Editing a minibinder against Prunus anthocyanidin 3-O-glucosyltransferase

A loop tryptophan stands out on this target, in a site lined with phenylalanines and edged by polar residues. The target is Prunus anthocyanidin 3-O-glucosyltransferase, possibly just one domain of it, and the binder is a 63-residue design with three helices. All structures and binding outcomes here are computed, not measured.

Target sequence: MVGNPKPQTHHVAVLAFPFGSHSSALLDVVLKLAPASPHVLFSFFTTSRANTSLLSKVSPSSFHNVEPHDVADGLPEGFVPSANFEEAIGLFLKAAPGNFMTGLKNAEAATGLKVRCLVTDAFFWFGGDMSEEIKVPWVPVWTSGPRSLLVHVETDFMRERVGTVTGKQSISFNCIL

Starting binder: NEDDEYDRAILKILYRIAKNGPGDFDLSEDVDIRSPEFQEALLEFGKKYGLEDLVKALLERFR

The predicted pose of the binder on its target:
Amino acid sequence: MVGNPKPQTHHVAVLAFPFGSHSSALLDVVLKLAPASPHVLFSFFTTSRANTSLLSKVSPSSFHNVEPHDVADGLPEGFVPSANFEEAIGLFLKAAPGNFMTGLKNAEAATGLKVRCLVTDAFFWFGGDMSEEIKVPWVPVWTSGPRSLLVHVETDFMRERVGTVTGKQSISFNCIL
Amino acid sequence: NEDDEYDRAILKILYRIAKNGPGDFDLSEDVDIRSPEFQEALLEFGKKYGLEDLVKALLERFR
């Protein structure tokens, strides 16, 4: 995918759930879409720990239009997530709407490109409210479990490319294309 | 499935958010994810937030 620089005119924010295999599953979707959409900048948001783990396996920066961003995990100093993962998830989710919004606004300021589409892990119930606040389409992506991405694909376009299930596929195609 | 523990925990947390609100949920509550109360609350939550298909799939997965 490396070639002559292409101007990016659209900005898509991608909000990934940082526990288990969910962030890698959503990143896989982004890495399949990015080559087909060279005019789109994909800002990929998740925790520092999850991004560090992903970069050890796949470099999203090898695509000029994919940028990883770290968001705060909502955990107090000294918290040991592996000792109580349910509490870690709860604390993360409690802080997540604000932390992702802060990350999104920082990415808009850094790039000069307003977000035109909000793609999130479907576990982020707040994605619809967030998308209404910033006045963009919301694309929830089901990344749960090994069967969910391939078995529950409901649209021809997404099925052909990434095998994802969304509740509003026709809107998502417009904001990505 | 390596994500089962995480996804079960999330389902419980979504139930707490549905019952108590997103700013005030009790992480110590023990919940029976197979109970009719749990399933009904999660389905209403899914309808409210446009996530009904996700909720149905998770409830079926952990039946």

Each trial edits the reference, meaning the best design so far. Edited residues belong to the binder, and the residues they touch belong to the target.

Trial 1. Valine goes in place of Ala9, alanine in place of Phe45 and arginine in place of Asp53. Ala9 rests on target Phe85 and Glu86, Phe45 lies against Trp125, and Asp53 grazes Trp142. The set is likely to be very detrimental to binding relative to the reference. Val9 additionally reaches Ile89 and Arg53 brushes His152 and Glu154, but Ala45 loses Trp125. Removing a ring from beside that tryptophan may be the main cost.

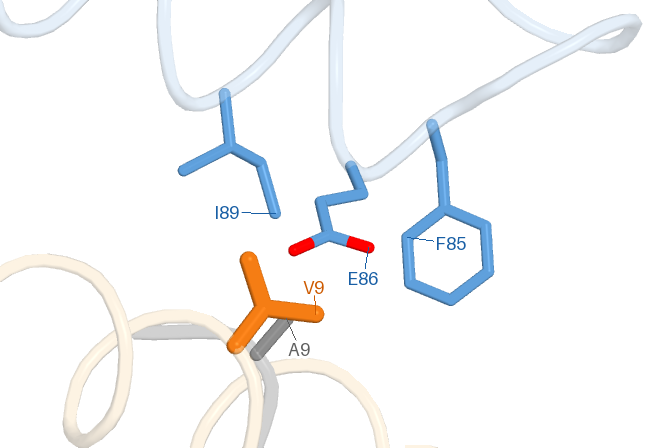
Valine in place of Ala9 near Phe85, Glu86 and Ile89, with the old side chain gray, the new one orange and target residues blue. Dashes in these pictures mark polar contacts in a single prediction; the text follows the consensus of the predictions, so the two can differ.

Trial 2. The edits are leucine in place of Phe25, a loop residue lying on target Gly90 and Lys94, and proline in place of Arg61, which hydrogen-bonds to Ser144. Checked in silico, this looks like a large downgrade. Leu25 retains only Gly90, and Pro61 has no lasting contact. Proline cannot donate a hydrogen bond and may also disturb the end of helix 3.

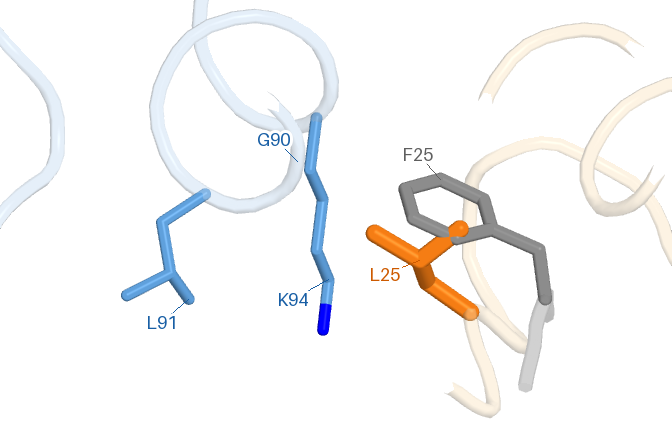
Leucine in place of Phe25, with target Gly90, Leu91 and Lys94.

Trial 3. Glutamine goes in place of Leu51, which nestles against target Ala122, Trp125 and Trp138, and lysine in place of Arg61, the partner of Ser144. The mutant is predicted to bind less avidly than the reference. Gln51 keeps Trp138 and hydrogen-bonds to the Ala122 backbone but leaves Trp125, while Lys61 only skims Ser144. Either loss could contribute.

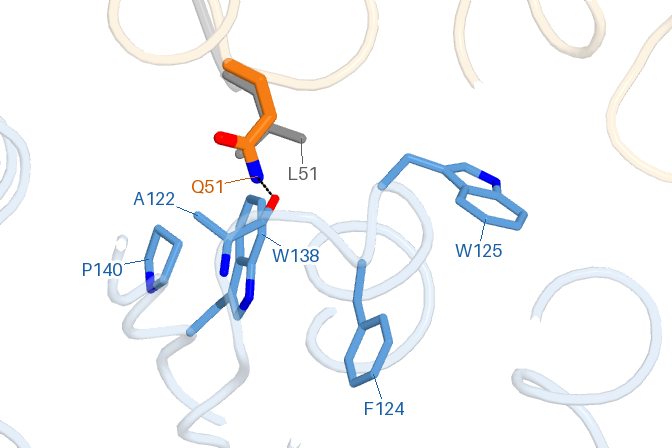
Glutamine in place of Leu51, with target Ala122, Trp125 and Trp138.

Trial 4. This trial puts glutamate in place of Arg16, tryptophan in place of Tyr49 and aspartate in place of Leu51. Arg16 forms a salt bridge with target Glu86, and the other two share Trp125. The predicted effect on binding is strongly detrimental. Trp49 touches both Phe123 and Trp125, but the salt bridge disappears and Asp51 leaves its hydrophobic neighbors. Acids probably suit neither the approach to Glu86 nor the aromatic patch.

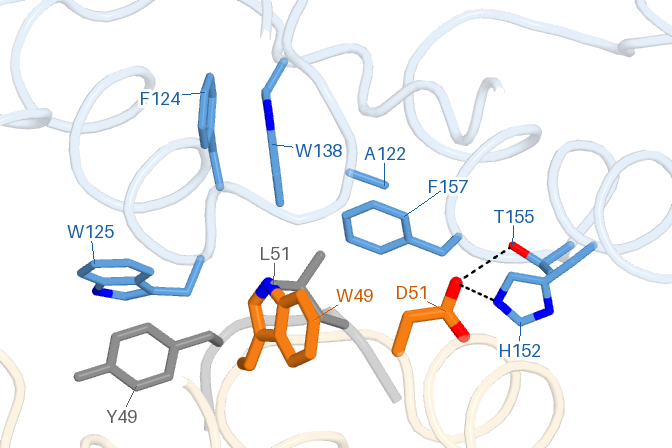
Tryptophan in place of Tyr49 and aspartate in place of Leu51, with target Ala122, Trp125, Trp138 and His152.

Trial 5. Arginine goes in place of Ala9, beside target Phe85 and Glu86, and isoleucine in place of Phe45, beside Trp125. In silico, the pair looks like a steep downgrade. No reliable binding arrangement emerges, so the contacts offer no explanation. Arginine may be too bulky here, or the ring may be missed.

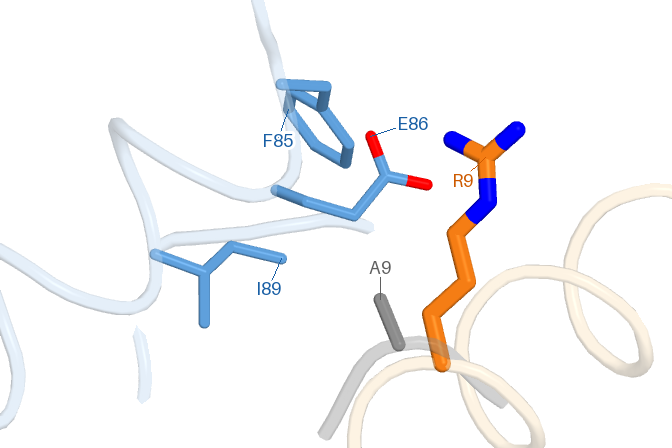
Arginine in place of Ala9, with target Phe85, Glu86 and Ile89.

Trial 6. The edits are tyrosine in place of Asp3, threonine in place of Tyr6 and aspartate in place of Tyr49. Asp3 hydrogen-bonds to target Ser21, Tyr6 covers Phe19, Gly20 and Phe85, and Tyr49 meets Trp125. This mutant is expected to bind far less avidly than the reference. Its placement is uncertain, perhaps because a polar anchor and two aromatic side chains go at once.

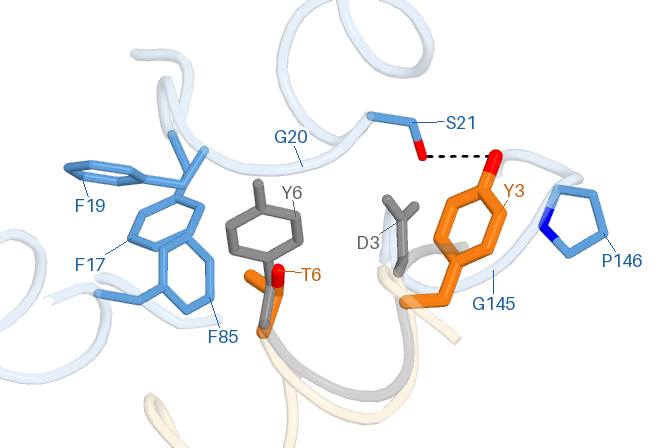
Threonine in place of Tyr6 and tyrosine in place of Asp3, with target Phe19, Gly20, Ser21 and Phe85.

Trial 7. Glutamate goes in place of Arg16, the partner of target Glu86, with valine in place of Ile17 and aspartate in place of Phe45, both neighbors of Trp125. These edits are likely to harm binding severely. Again the complex cannot be placed with confidence. Repulsion from Glu86 and a charge beside Trp125 are plausible causes.

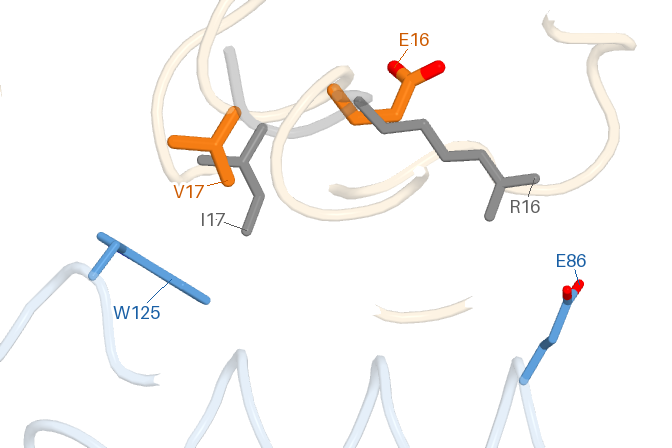
Valine in place of Ile17 and glutamate in place of Arg16, with target Glu86 and Trp125.

Trial 8. Isoleucine goes in place of Tyr6, which covers target Phe19, Gly20 and Phe85, and glutamine in place of Leu51, by Ala122, Trp125 and Trp138. Checked in silico, this looks like an upgrade, and it becomes the reference. Ile6 holds both phenylalanines, while Gln51 touches its surroundings only lightly. Binder Glu2, Lys12 and Ile13 gain contacts with target Phe85, Glu86 and Leu93, respectively. The same glutamine featured in trial 3, so the smaller residue at position 6 may be helping helix 1 settle, though neither edit is tested alone.

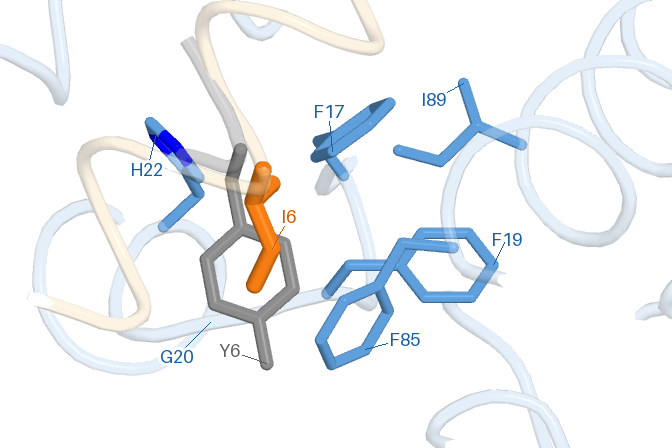
Isoleucine in place of Tyr6, with target Phe19, Gly20 and Phe85.

Trial 9. The edits are phenylalanine in place of Ile10, tyrosine in place of Phe25 and glutamate in place of Ala57. Ile10 sits among target Phe17, Ile89 and Phe123, Phe25 lies on Gly90 and Lys94, and Ala57 now has no regular partner. The mutant is predicted to bind more avidly than the reference and replaces it. Phe10 spans Phe17, Leu93 and Phe123, Tyr25 hydrogen-bonds to the Gly90 backbone, and Glu57 leans on Trp142. A fuller pocket and the new hydrogen bond may outweigh a lost salt bridge between binder Lys12 and target Glu86.

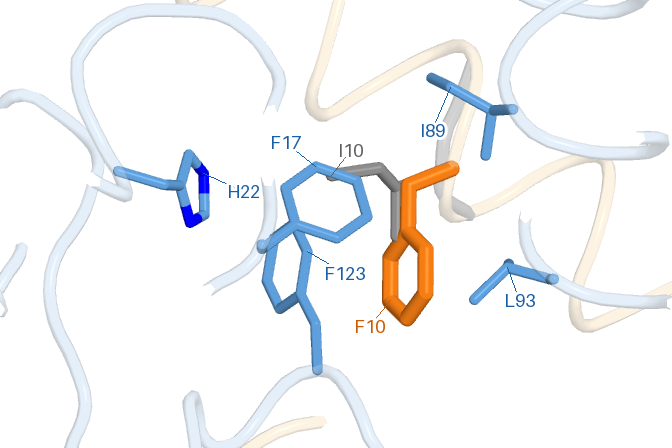
Phenylalanine in place of Ile10, with target Phe17, Ile89, Leu93 and Phe123.

Trial 10. Serine goes in place of Asp7, methionine in place of Lys12 and valine in place of Ile17. Asp7 hydrogen-bonds to target His22 and Ser144, Lys12 touches Glu86, and Ile17 meets Trp125. Relative to the reference, the set is likely detrimental to binding. Met12 and Val17 keep their partners, but Ser7 loses both hydrogen bonds, probably because it is too short to reach.

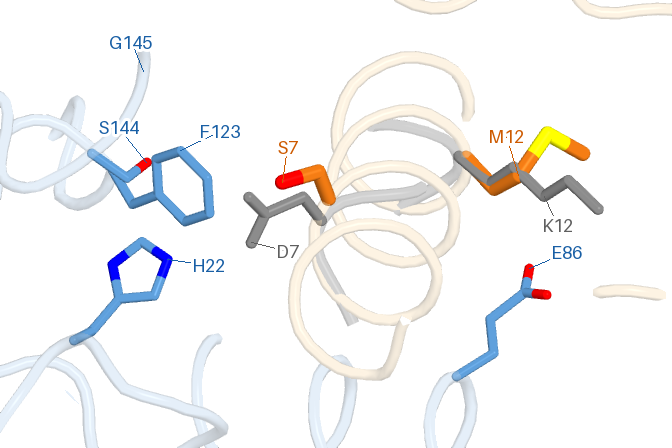
Serine in place of Asp7 and methionine in place of Lys12, with target His22, Glu86, Phe123 and Ser144.

Trial 11. This trial puts methionine in place of Ile6, phenylalanine in place of Tyr49 and lysine in place of Glu57. Ile6 touches target Phe19 and Phe85, Tyr49 touches Trp125, and Glu57 touches Trp142. Computationally, this looks like a major downgrade. Met6 adds Ile89 and Phe49 keeps Trp125, but Lys57 loses Trp142, and binder Glu2 and Ala9 slip off Phe85. Helix 1 may shift, although these changes hardly explain so large a drop.

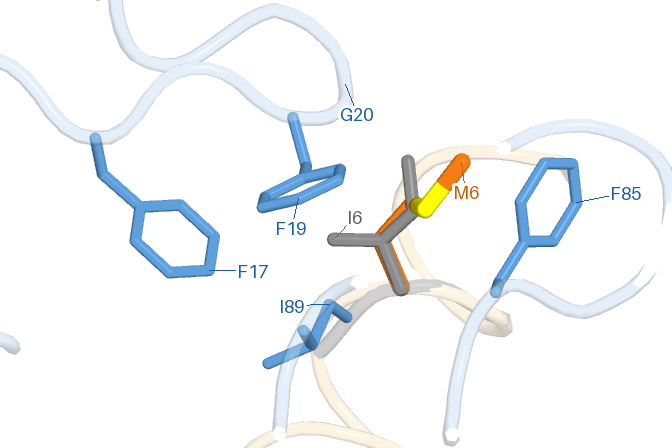
Methionine in place of Ile6, with target Phe19, Phe85 and Ile89.

Trial 12. Tyrosine goes in place of Lys12, next to target Glu86, and isoleucine in place of Phe45, next to Trp125. The mutant is expected to bind less avidly than the reference. Tyr12 stays on Glu86, but Ile45 misses Trp125, and binder Phe10 loses target Phe17. Hydrophobicity at position 45 seems insufficient without the ring's reach.

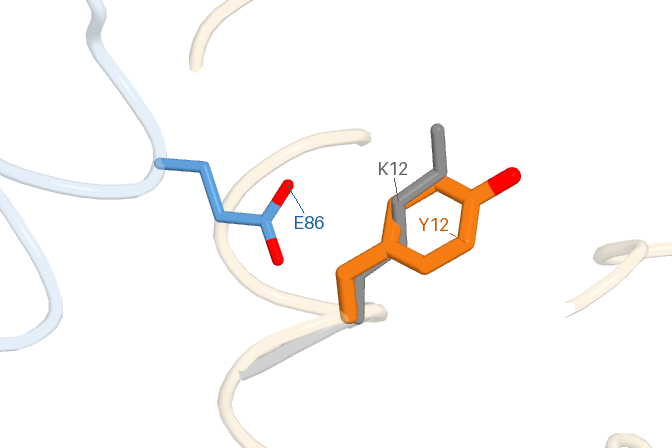
Tyrosine in place of Lys12, with target Glu86.

Trial 13. The edits are valine in place of Glu5, asparagine in place of Phe45 and aspartate in place of Glu60. Glu5 rests on target Phe85, Phe45 rests on Trp125, and Glu60 has no stable contact. The combination is likely to weaken binding greatly. Val5 keeps Phe85 and Asp60 remains free, so suspicion falls on Asn45, which gives up Trp125.

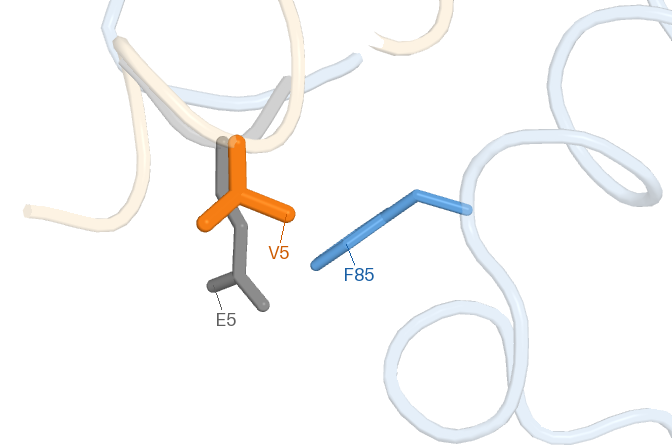
Valine in place of Glu5, with target Phe85.

Trial 14. Leucine goes in place of Phe45, valine in place of Gln51 and phenylalanine in place of Leu54. Phe45 meets target Trp125, Gln51 now hydrogen-bonds to the Ala122 backbone and touches Trp138, and Leu54 fits among Ala122, Phe123 and Trp142. Checked in silico, this looks like a sharp downgrade. Leu45 loses Trp125, Val51 cannot make the hydrogen bond, and Phe54 drops Phe123. All three are hydrophobic, which suggests that shape matters as well.

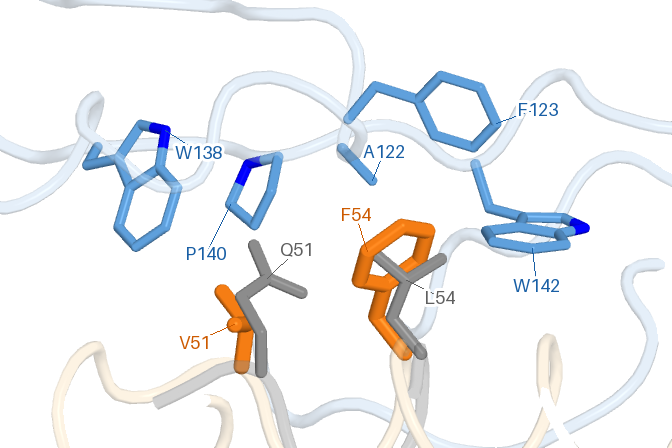
Phenylalanine in place of Leu54 and valine in place of Gln51, with target Ala122, Phe123, Trp138 and Trp142.

Trial 15. This trial puts asparagine in place of Asp3, arginine in place of Glu5 and glutamine in place of Arg61. Asp3 hydrogen-bonds to target Ser21, Glu5 touches Phe85, and Arg61 now only grazes Ser144. The mutant is predicted to bind much less avidly than the reference. All three contacts survive, leaving the cause unclear. Altered charge may unsettle helix 1, where binder Glu2, Phe10 and Lys12 each lose a partner.

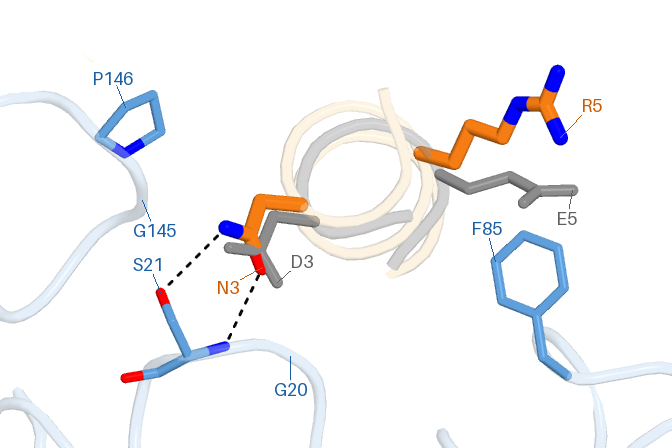
Asparagine in place of Asp3 and arginine in place of Glu5, with target Ser21 and Phe85.

Trial 16. The edits are serine in place of Asn1, proline in place of Asp30 and valine in place of Phe38, none of which consistently touches the target. The set is likely beneficial for binding and becomes the reference. The new residues also stay off the interface, but binder Ile13 gains target Ile89 and binder Asp53 gains Trp142. The effect is presumably indirect, perhaps through a stiffer loop or a repacked helix 2.

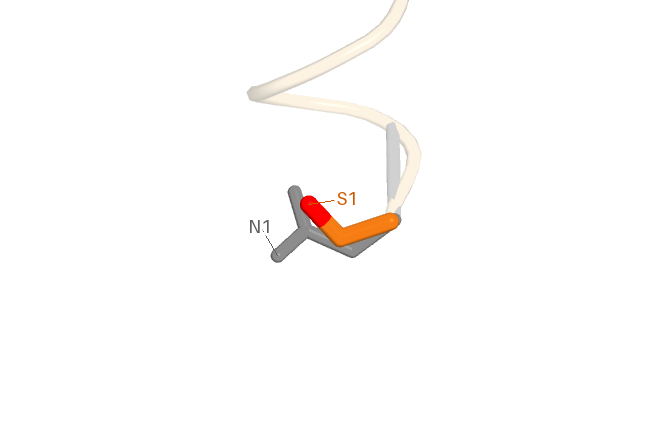
Serine in place of Asn1, with no target residue near enough to draw.

Trial 17. Leucine goes in place of Phe10, alanine in place of Leu14 and arginine in place of Leu27. Phe10 sits among target Phe17, Leu93 and Phe123, Leu14 touches Trp125, and Leu27 lies along Glu86 and Glu87. In silico, this looks like a large downgrade. Leu10 trades Leu93 for Ile89, Ala14 loses Trp125, and Arg27 merely brushes Glu86 despite its complementary charge. Binder Tyr25 also loses its hydrogen bond. Reduced nonpolar packing is a likely cause.

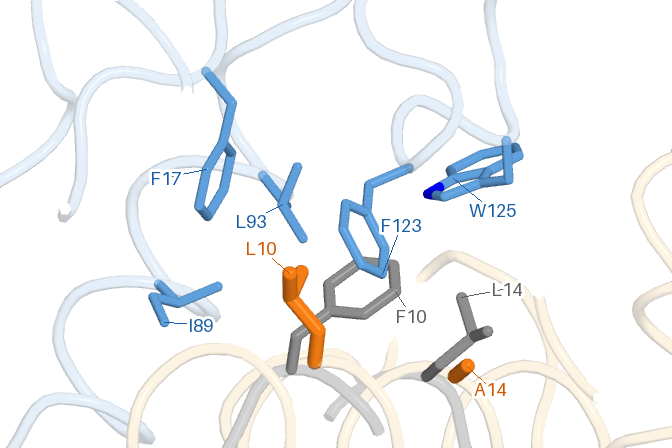
Leucine in place of Phe10 and alanine in place of Leu14, with target Phe17, Leu93, Phe123 and Trp125.

The best design is that of trial 16, which also carries the edits of trials 8 and 9. It is predicted to bind far better than the starting design, with a confidently modelled interface.

Final binder: SEDDEIDRAFLKILYRIAKNGPGDYDLSEPVDIRSPEVQEALLEFGKKYGQEDLVKELLERFR

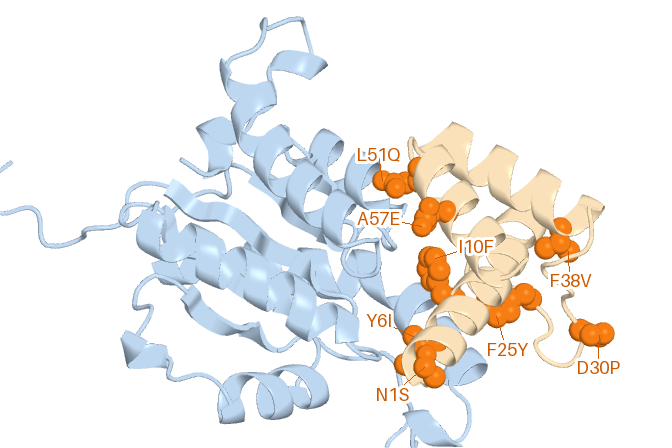
The final complex, with the target pale blue, the binder pale orange and side chains that differ from the start as orange spheres.

The predictions favor a binder that surrounds target Trp125 with large side chains: Leu14, Ile17, Phe45 and Tyr49. Every design that replaces Phe45 fares worse, though always alongside other edits. The neighboring aromatic surface favors compact, hydrophobic Ile6 on target Phe19 and Phe85, a ring at position 10 among Phe17, Leu93 and Phe123, and Leu54 between Phe123 and Trp142. Binder position 51 tolerates neutral, polar glutamine beside target Trp138.

Around this core, the predictions favor specific polar partners: binder Asp3 for target Ser21, Asp7 for His22, Arg16 for Glu86, Tyr25 for the Gly90 backbone and Arg61 for Ser144. They argue against shrinking the side chains around Trp125, placing acids at binder positions 16, 45, 49 or 51, and giving up these polar anchors.